Q: A tyrosine on the DUF1376 domain-containing protein from Bartonella grahamii lies where the three helices of a 67-residue minibinder meet it.
The target is: MSGTDKMISEQRGGYITLLVCMYDKKAPIKEDFQTLARVCHCSQKKFAAIVEYLTQNNKLLQTDKGLWNARVEKELKEATWHKHREDKENVQ
The starting binder is: NEFEELAKELKKLADEFAKVFGDEDLAAEVRLYVSSVSKNRKDPKKKEKQIKEIIKLFKKILKKAKQ

In silico complex, binder last:
């Protein structure tokens, strides 16, 4: 029995889409449900339910700057950290 | 068929994305998504559109990361 795979296809598609948008923007995604629902090809009410589900299952963080994800933050910091280190090497 | 080609392309892009960003969990989510869509054929055109949008987003990000 899989303890982690309770998502139906619409929920999972929305989750993947949100994560990819976060990587694209490199920042939290504003809760513009009209725009986000259109990207996910679902109604605004369905999208809101998807966000609530993902938040309750610790797949999303709702922040004052928008929808976010801890793994996306970690991976983006890894990339920024490498670039920042190179810059500091030149400055001394 | 078109779904099978889209699923193959999406999985390939997700694997490439995982290699670039280290996010293997996202690649696994993509495989679960494709499997779920394959088993539930309700609104197949809607699902194909959703997959095409995700493909477009992956391509955009991978292009930016390789600049």
């Amino acid at each position: 029995m899989s303890g982690t795979d309770k998502m139906i296809s619409e929920q999972r598609g929305g989750y993947i889409t949100l994560l990819v948008c976060m990587y694209d923007k490199k920042a939290p995604i504003k809760e513009d449900f009209q725009t986000l629902a259109r990207v996910c090809h679902c109604s605004q009410k369905k999208f809101a339910a998807i966000v609530e589900y993902l938040t309750q299952n610790n797949k999303l963080l709702q922040t004052d700057k928008g929808l976010w994800n801890a793994r996306v933050e970690k991976e983006l910091k890894e990339a920024t950290w490498h670039k920042h280190r190179e810059d500091k090497e030149n400055v001394q | 068929n078109e779904f099978e080609e889209l699923a193959k392309e999406l999985k390939k892009l997700a694997d490439e994305f995982a290699k670039v960003f280290g996010d293997e969990d996202l690649a696994a989510e993509v495989r679960l998504y494709v499997s779920s869509v394959s088993k539930n054929r309700k609104d197949p055109k809607k699902k194909e559109k959703q997959i095409k949008e995700i493909i477009k987003l992956f391509k955009k990000i991978l292009k930016k990361a390789k600049q």
How do they fit together?

A: That target residue, Tyr23, adjoins a hydrophobic strip of Ile16, Leu19 and Val20, bordered by Arg12, Asp24, His41 and Arg71. Binder helices 2 and 3 cover most of it. All structures and binding outcomes here are computed predictions, not measurements. Each candidate carries replacements in the template, the best binder so far.

Q: Does binding survive L57Q and I61L intact?

A: Yes, predicted binding holds, and the template stays. On helix 3, Gln57 still touches target Val20, while Leu61 loses Val20 but keeps target Tyr23 and Asp24.

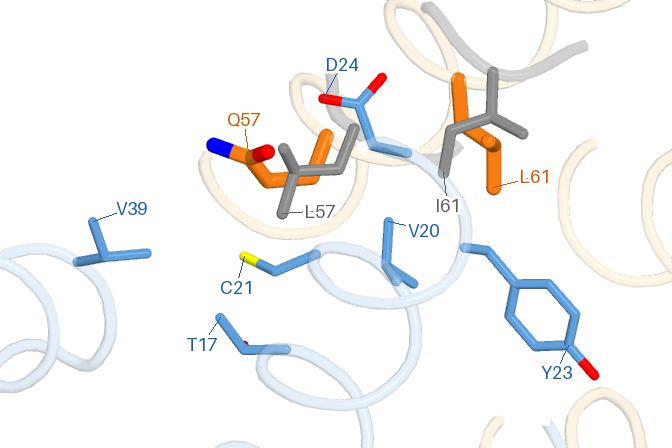
I61L and L57Q near target Val20, Tyr23 and Asp24, with old side chains gray, new ones orange and target residues blue. Here and below, any dashes link polar atoms that lie close in one sampled model; some don't hold up in repeat predictions, and the text doesn't count them.

Q: How do K46M and K49R alter the interaction?

A: They leave it essentially unaltered in the prediction, so neither is kept. Both helix 3 positions still lean on target His41, though Met46 loses lysine's hydrogen bond to its backbone.

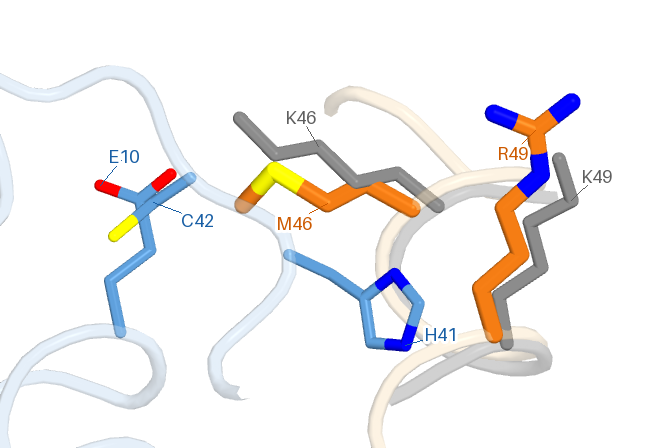
K46M and K49R near target His41.

Q: Does binding rise after D23M, L32Y and I61K?

A: No, it is predicted to fall sharply. The binder's loop residue 23 trades target Tyr23 and Arg71 for Glu75, while Tyr32 still meets target Arg12. Lys61 leaves target Val20, and binder Lys64 loses its salt bridge to target Asp24. Charge beside the hydrophobic strip may hurt, but no replacement is isolated.

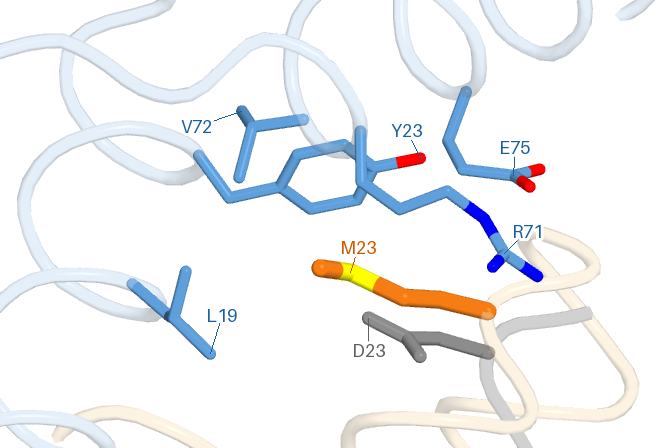
D23M near target Tyr23, Arg71 and Glu75.

Q: Consider D25E with K60R. Do they raise, lower or preserve binding?

A: They preserve predicted binding, leaving the template unchanged. Each retains its charge and salt bridge, Glu25 with target Arg71 and Arg60 with target Asp24.

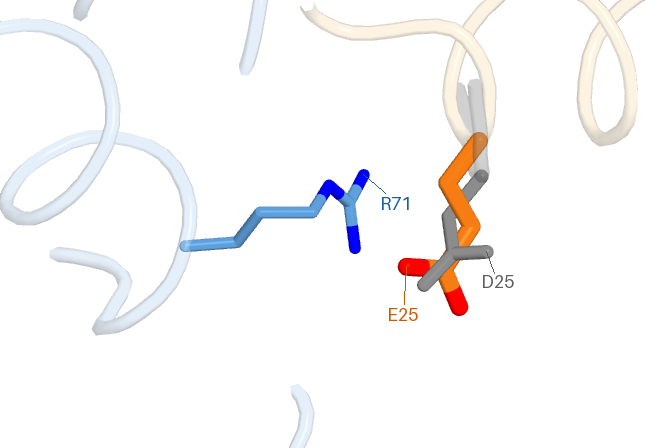
D25E beside target Arg71.

Q: True or false: F17W with K47V is predicted to bind less tightly than the template.

A: True, modelled binding weakens. Trp17 on helix 1 rests against target Tyr23 as phenylalanine does, and position 47 has no lasting target contact either way. The contacts don't explain the loss.

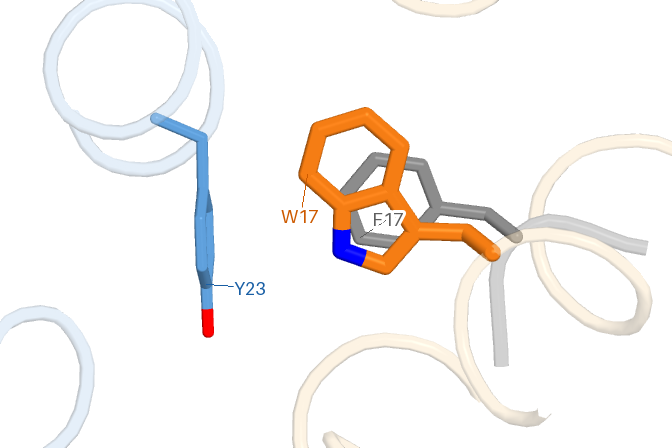
F17W beside target Tyr23.

Q: Is F21N with F58L a downgrade?

A: No, a predicted upgrade, and it becomes the template. Asn21 on helix 1 stays against target Tyr23 and adds a hydrogen bond that phenylalanine's ring cannot make. Leu58 on helix 3 keeps a hydrophobic contact with target Val20. Either could be responsible.

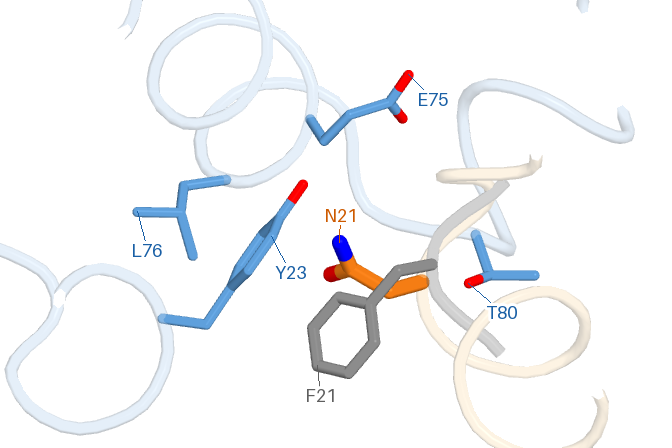
F21N near target Tyr23 and Glu75.

Q: Does binding survive D25E, E29D and E53T?

A: Yes, and it is predicted to improve, so all three enter the template. On helix 2, Glu25 and Asp29 keep their salt bridges to target Arg71 and Arg12, though the shorter Asp29 leaves target Tyr15. On helix 3, Thr53 exchanges contact with target Val39 for a hydrogen bond to His41, a plausible but unisolated contribution.

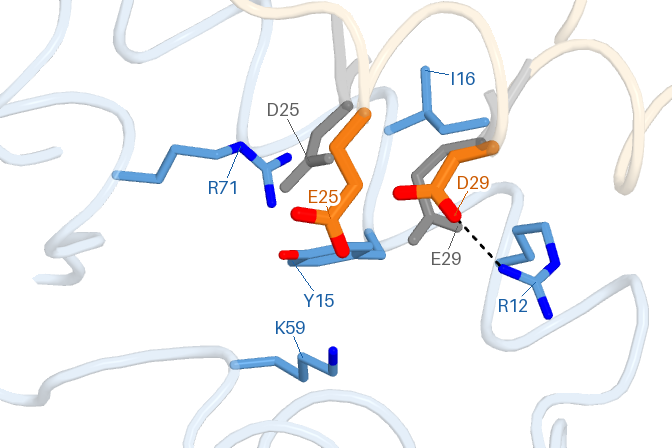
E29D and D25E near target Arg12, Tyr15 and Arg71.

Q: What do L32I and S36E do to the interaction?

A: Its computed strength barely moves, and the template stands. Ile32 touches target Arg12 as leucine does. Glu36 keeps target Ser9 and adds a salt bridge to Arg12, without evident benefit.

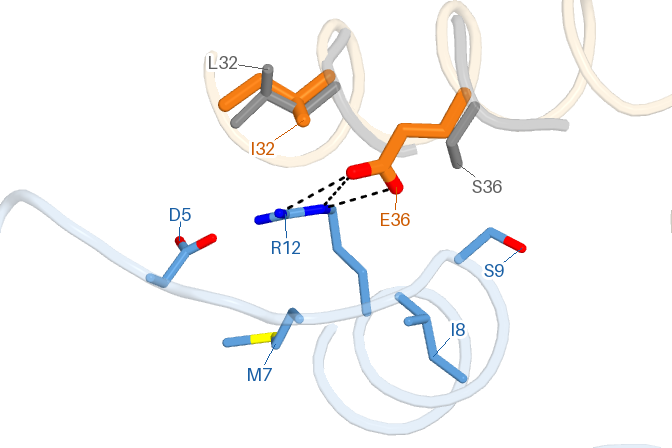
S36E and L32I near target Ser9 and Arg12.

Q: Does binding rise with D29Q and K60R?

A: No, the prediction stays flat, and neither is adopted. Neutral Gln29 hydrogen-bonds to target Arg12 in place of a salt bridge, and Arg60 still pairs with target Asp24. Charge at binder position 29 seems dispensable.

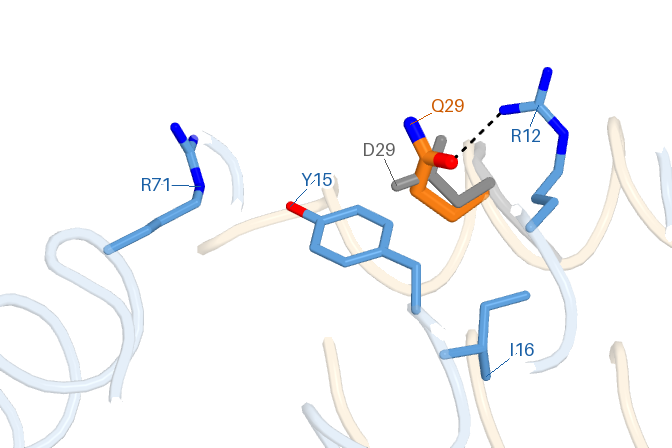
D29Q near target Arg12, Tyr15 and Ile16.

Q: Take N21F, Y33F and K49A. Is binding raised, lowered or preserved?

A: Preserved, by prediction, so the template remains. Phe21 lies against target Tyr23 and Leu76, whereas the template's Asn21 now only grazes Tyr23. Phe33 keeps tyrosine's contacts with target Ser9, Arg12, Gly13 and Ile16, suggesting the hydroxyl is optional. Ala49 retains the hydrogen bond to target His41, which uses the binder's backbone.

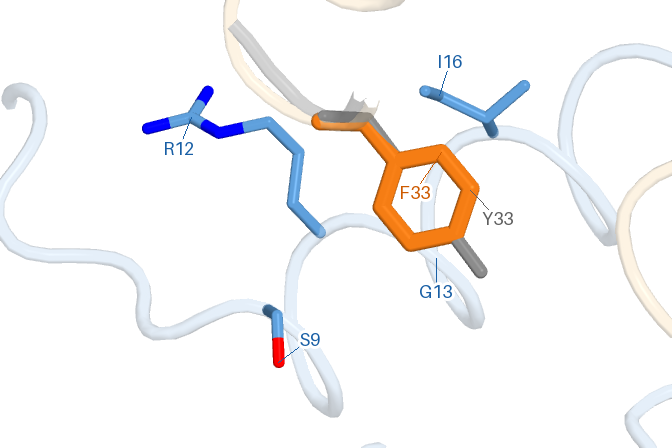
Y33F near target Ser9, Arg12, Gly13 and Ile16.

Q: True or false: G22P with I61D loosens predicted binding.

A: True, and the computed loss is large. Loop position 22 only brushes target Glu75 either way. Asp61 gives up isoleucine's packing against target Tyr23 and Asp24 and puts a negative charge near that aspartate. Repulsion is a likely cause, though proline may also strain the loop.

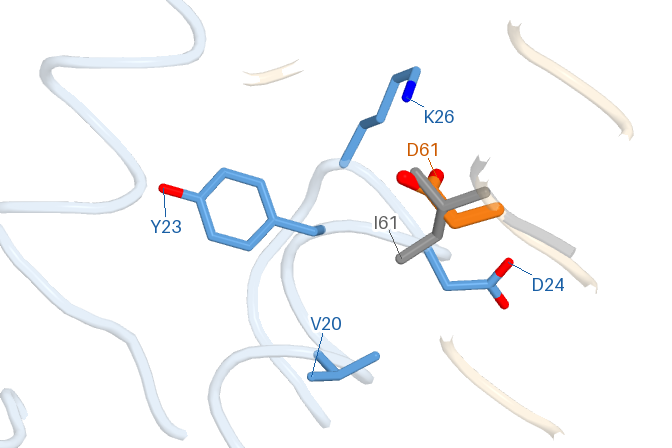
I61D near target Val20, Tyr23 and Asp24.

Q: Should V30Y with K46S count as a downgrade?

A: Yes, a steep predicted downgrade. Tyr30 on helix 2 reaches beyond target Ile16 to Val20, while binder Asp29 loses target Ile16 and binder Tyr33 loses target Ser9. The ring may be too bulky for valine's place. Ser46 loses only a faint contact with target His41.

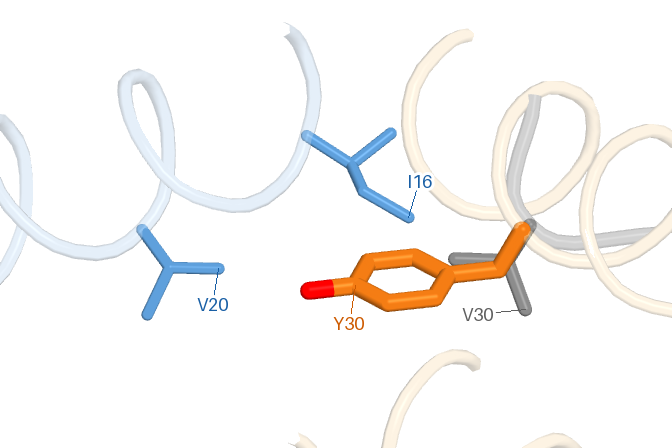
V30Y near target Ile16 and Val20.

Q: Does binding come through D23K and K49D intact?

A: No, it is expected to weaken. Lys23 gains a salt bridge to target Glu75 but forfeits the one to Arg71 and the hydrogen bond to target Tyr23. Asp49 keeps its hold on target His41. Binder Val30 also leaves target Ile16, so disturbed packing may contribute.

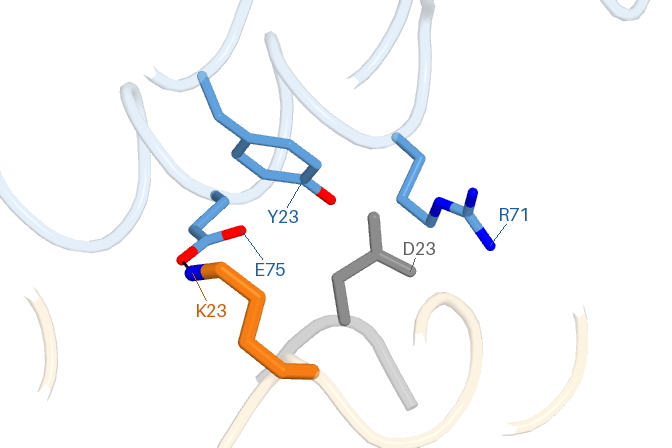
D23K near target Tyr23, Arg71 and Glu75.

Q: How do L26H and T53I change the interaction?

A: The modelled interaction is diminished. His26 on helix 2 leaves target Ile16 for new contacts, including hydrogen bonds to target Tyr23 and Asn69, while binder Asp23 loses that tyrosine. Ile53 touches target Val39 and lacks threonine's hydroxyl for bonding to His41. The gains apparently don't repay the losses.

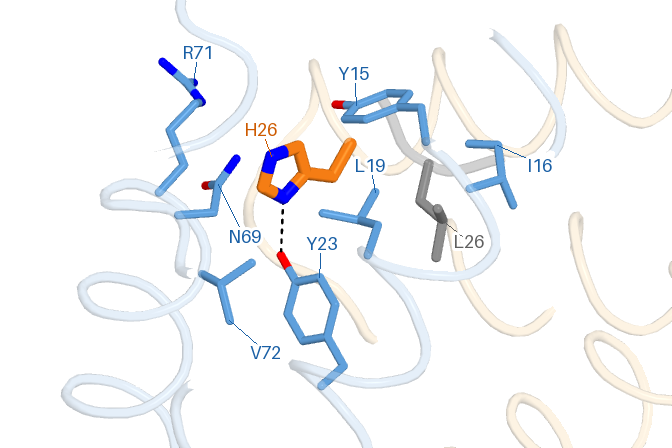
L26H near target Ile16, Tyr23 and Asn69.

Q: Does binding increase after D23Y and N40V?

A: No, predicted binding stays level, and the template is retained. The new tyrosine lies against target Tyr23 and Ala79, perhaps offsetting aspartate's lost hydrogen bond and salt bridge. Position 40 merely skims target Ser9 before and after.

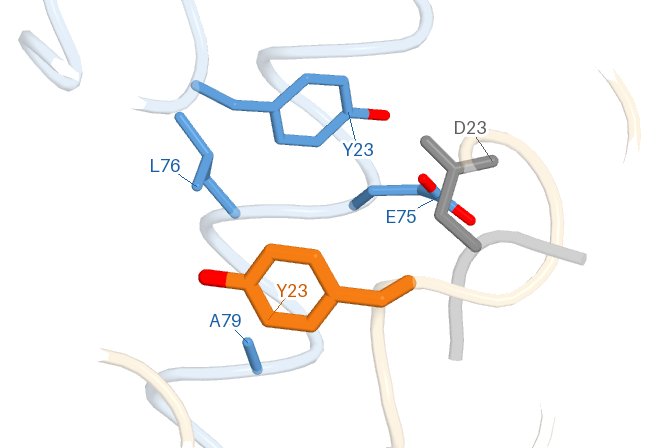
D23Y near target Tyr23 and Ala79, with the old binder laid onto the new pose.

Q: Consider Y33V, K49R and I54A. Do they raise, lower or preserve binding?

A: They greatly lower predicted binding. No reliable bound arrangement emerges, so the new contacts are unknown. In the template, Tyr33 covers target Ser9, Arg12, Gly13 and Ile16, and Ile54 meets target Ile16 and Thr17. Shrinking both probably removes important packing, since K49R is tolerated in an earlier candidate.

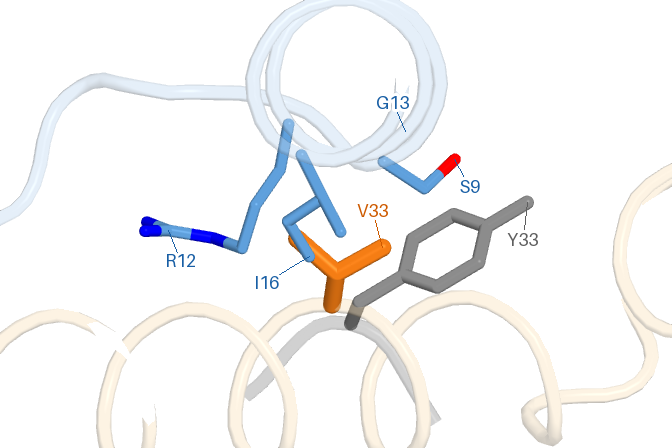
Y33V near target Ser9, Arg12, Gly13 and Ile16, with the variant laid onto the earlier design's pose.

Q: True or false: F17L with K47H is expected to bind less tightly than the template.

A: False; it is predicted to bind more tightly, and both are kept. Leu17 has much less contact with target Tyr23 than phenylalanine, while His47 on helix 3 settles against target Ser9, which lysine hardly reaches. Binder Leu26, Lys46 and Gln50 gain packing against target Tyr23, His41 and Cys40 respectively, suggesting a better overall fit that either replacement could cause.

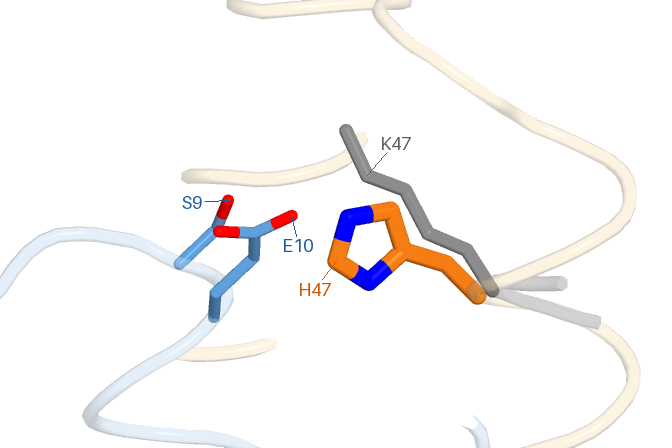
K47H near target Ser9 and Glu10.

Q: Which candidate is best overall?

A: That one, carrying F17L, F21N, D25E, E29D, K47H, E53T and F58L. It is predicted to bind far better than the start, with a confidently modelled interface.
Its sequence is: NEFEELAKELKKLADELAKVNGDEELAADVRLYVSSVSKNRKDPKKHEKQIKTIIKLLKKILKKAKQ

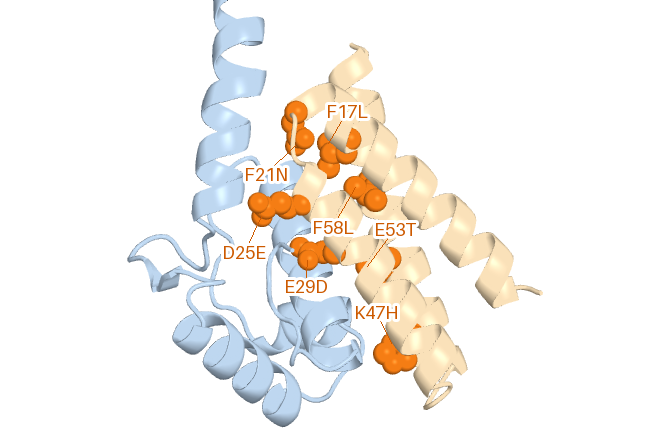
The whole final complex, target pale blue and binder pale orange, with side chains that differ from the start as orange spheres.

Q: What does this target want from a binder?

A: The predictions favor hydrophobic cover for the target's Ile16, Val20 and Tyr23, supplied by binder Leu26, Val30, Ile54, Leu58, an aliphatic residue at 61 and an aromatic ring at 33. Around this they favor acids at 23 and 25 facing target Arg71, though tyrosine is tolerated at 23, an acid or amide at 29 facing target Arg12, and positive residues at 60 and 64 facing target Asp24. Binder Thr53 bonding to target His41, and binder His47 against target Ser9, both accompany gains.

They disfavor charge at binder position 61, bulky rings like tyrosine at 30 or tryptophan at 17, lysine or methionine at 23, histidine at 26, and shrinking 33 and 54 together. Because the replacements come in groups, each of these preferences remains an inference.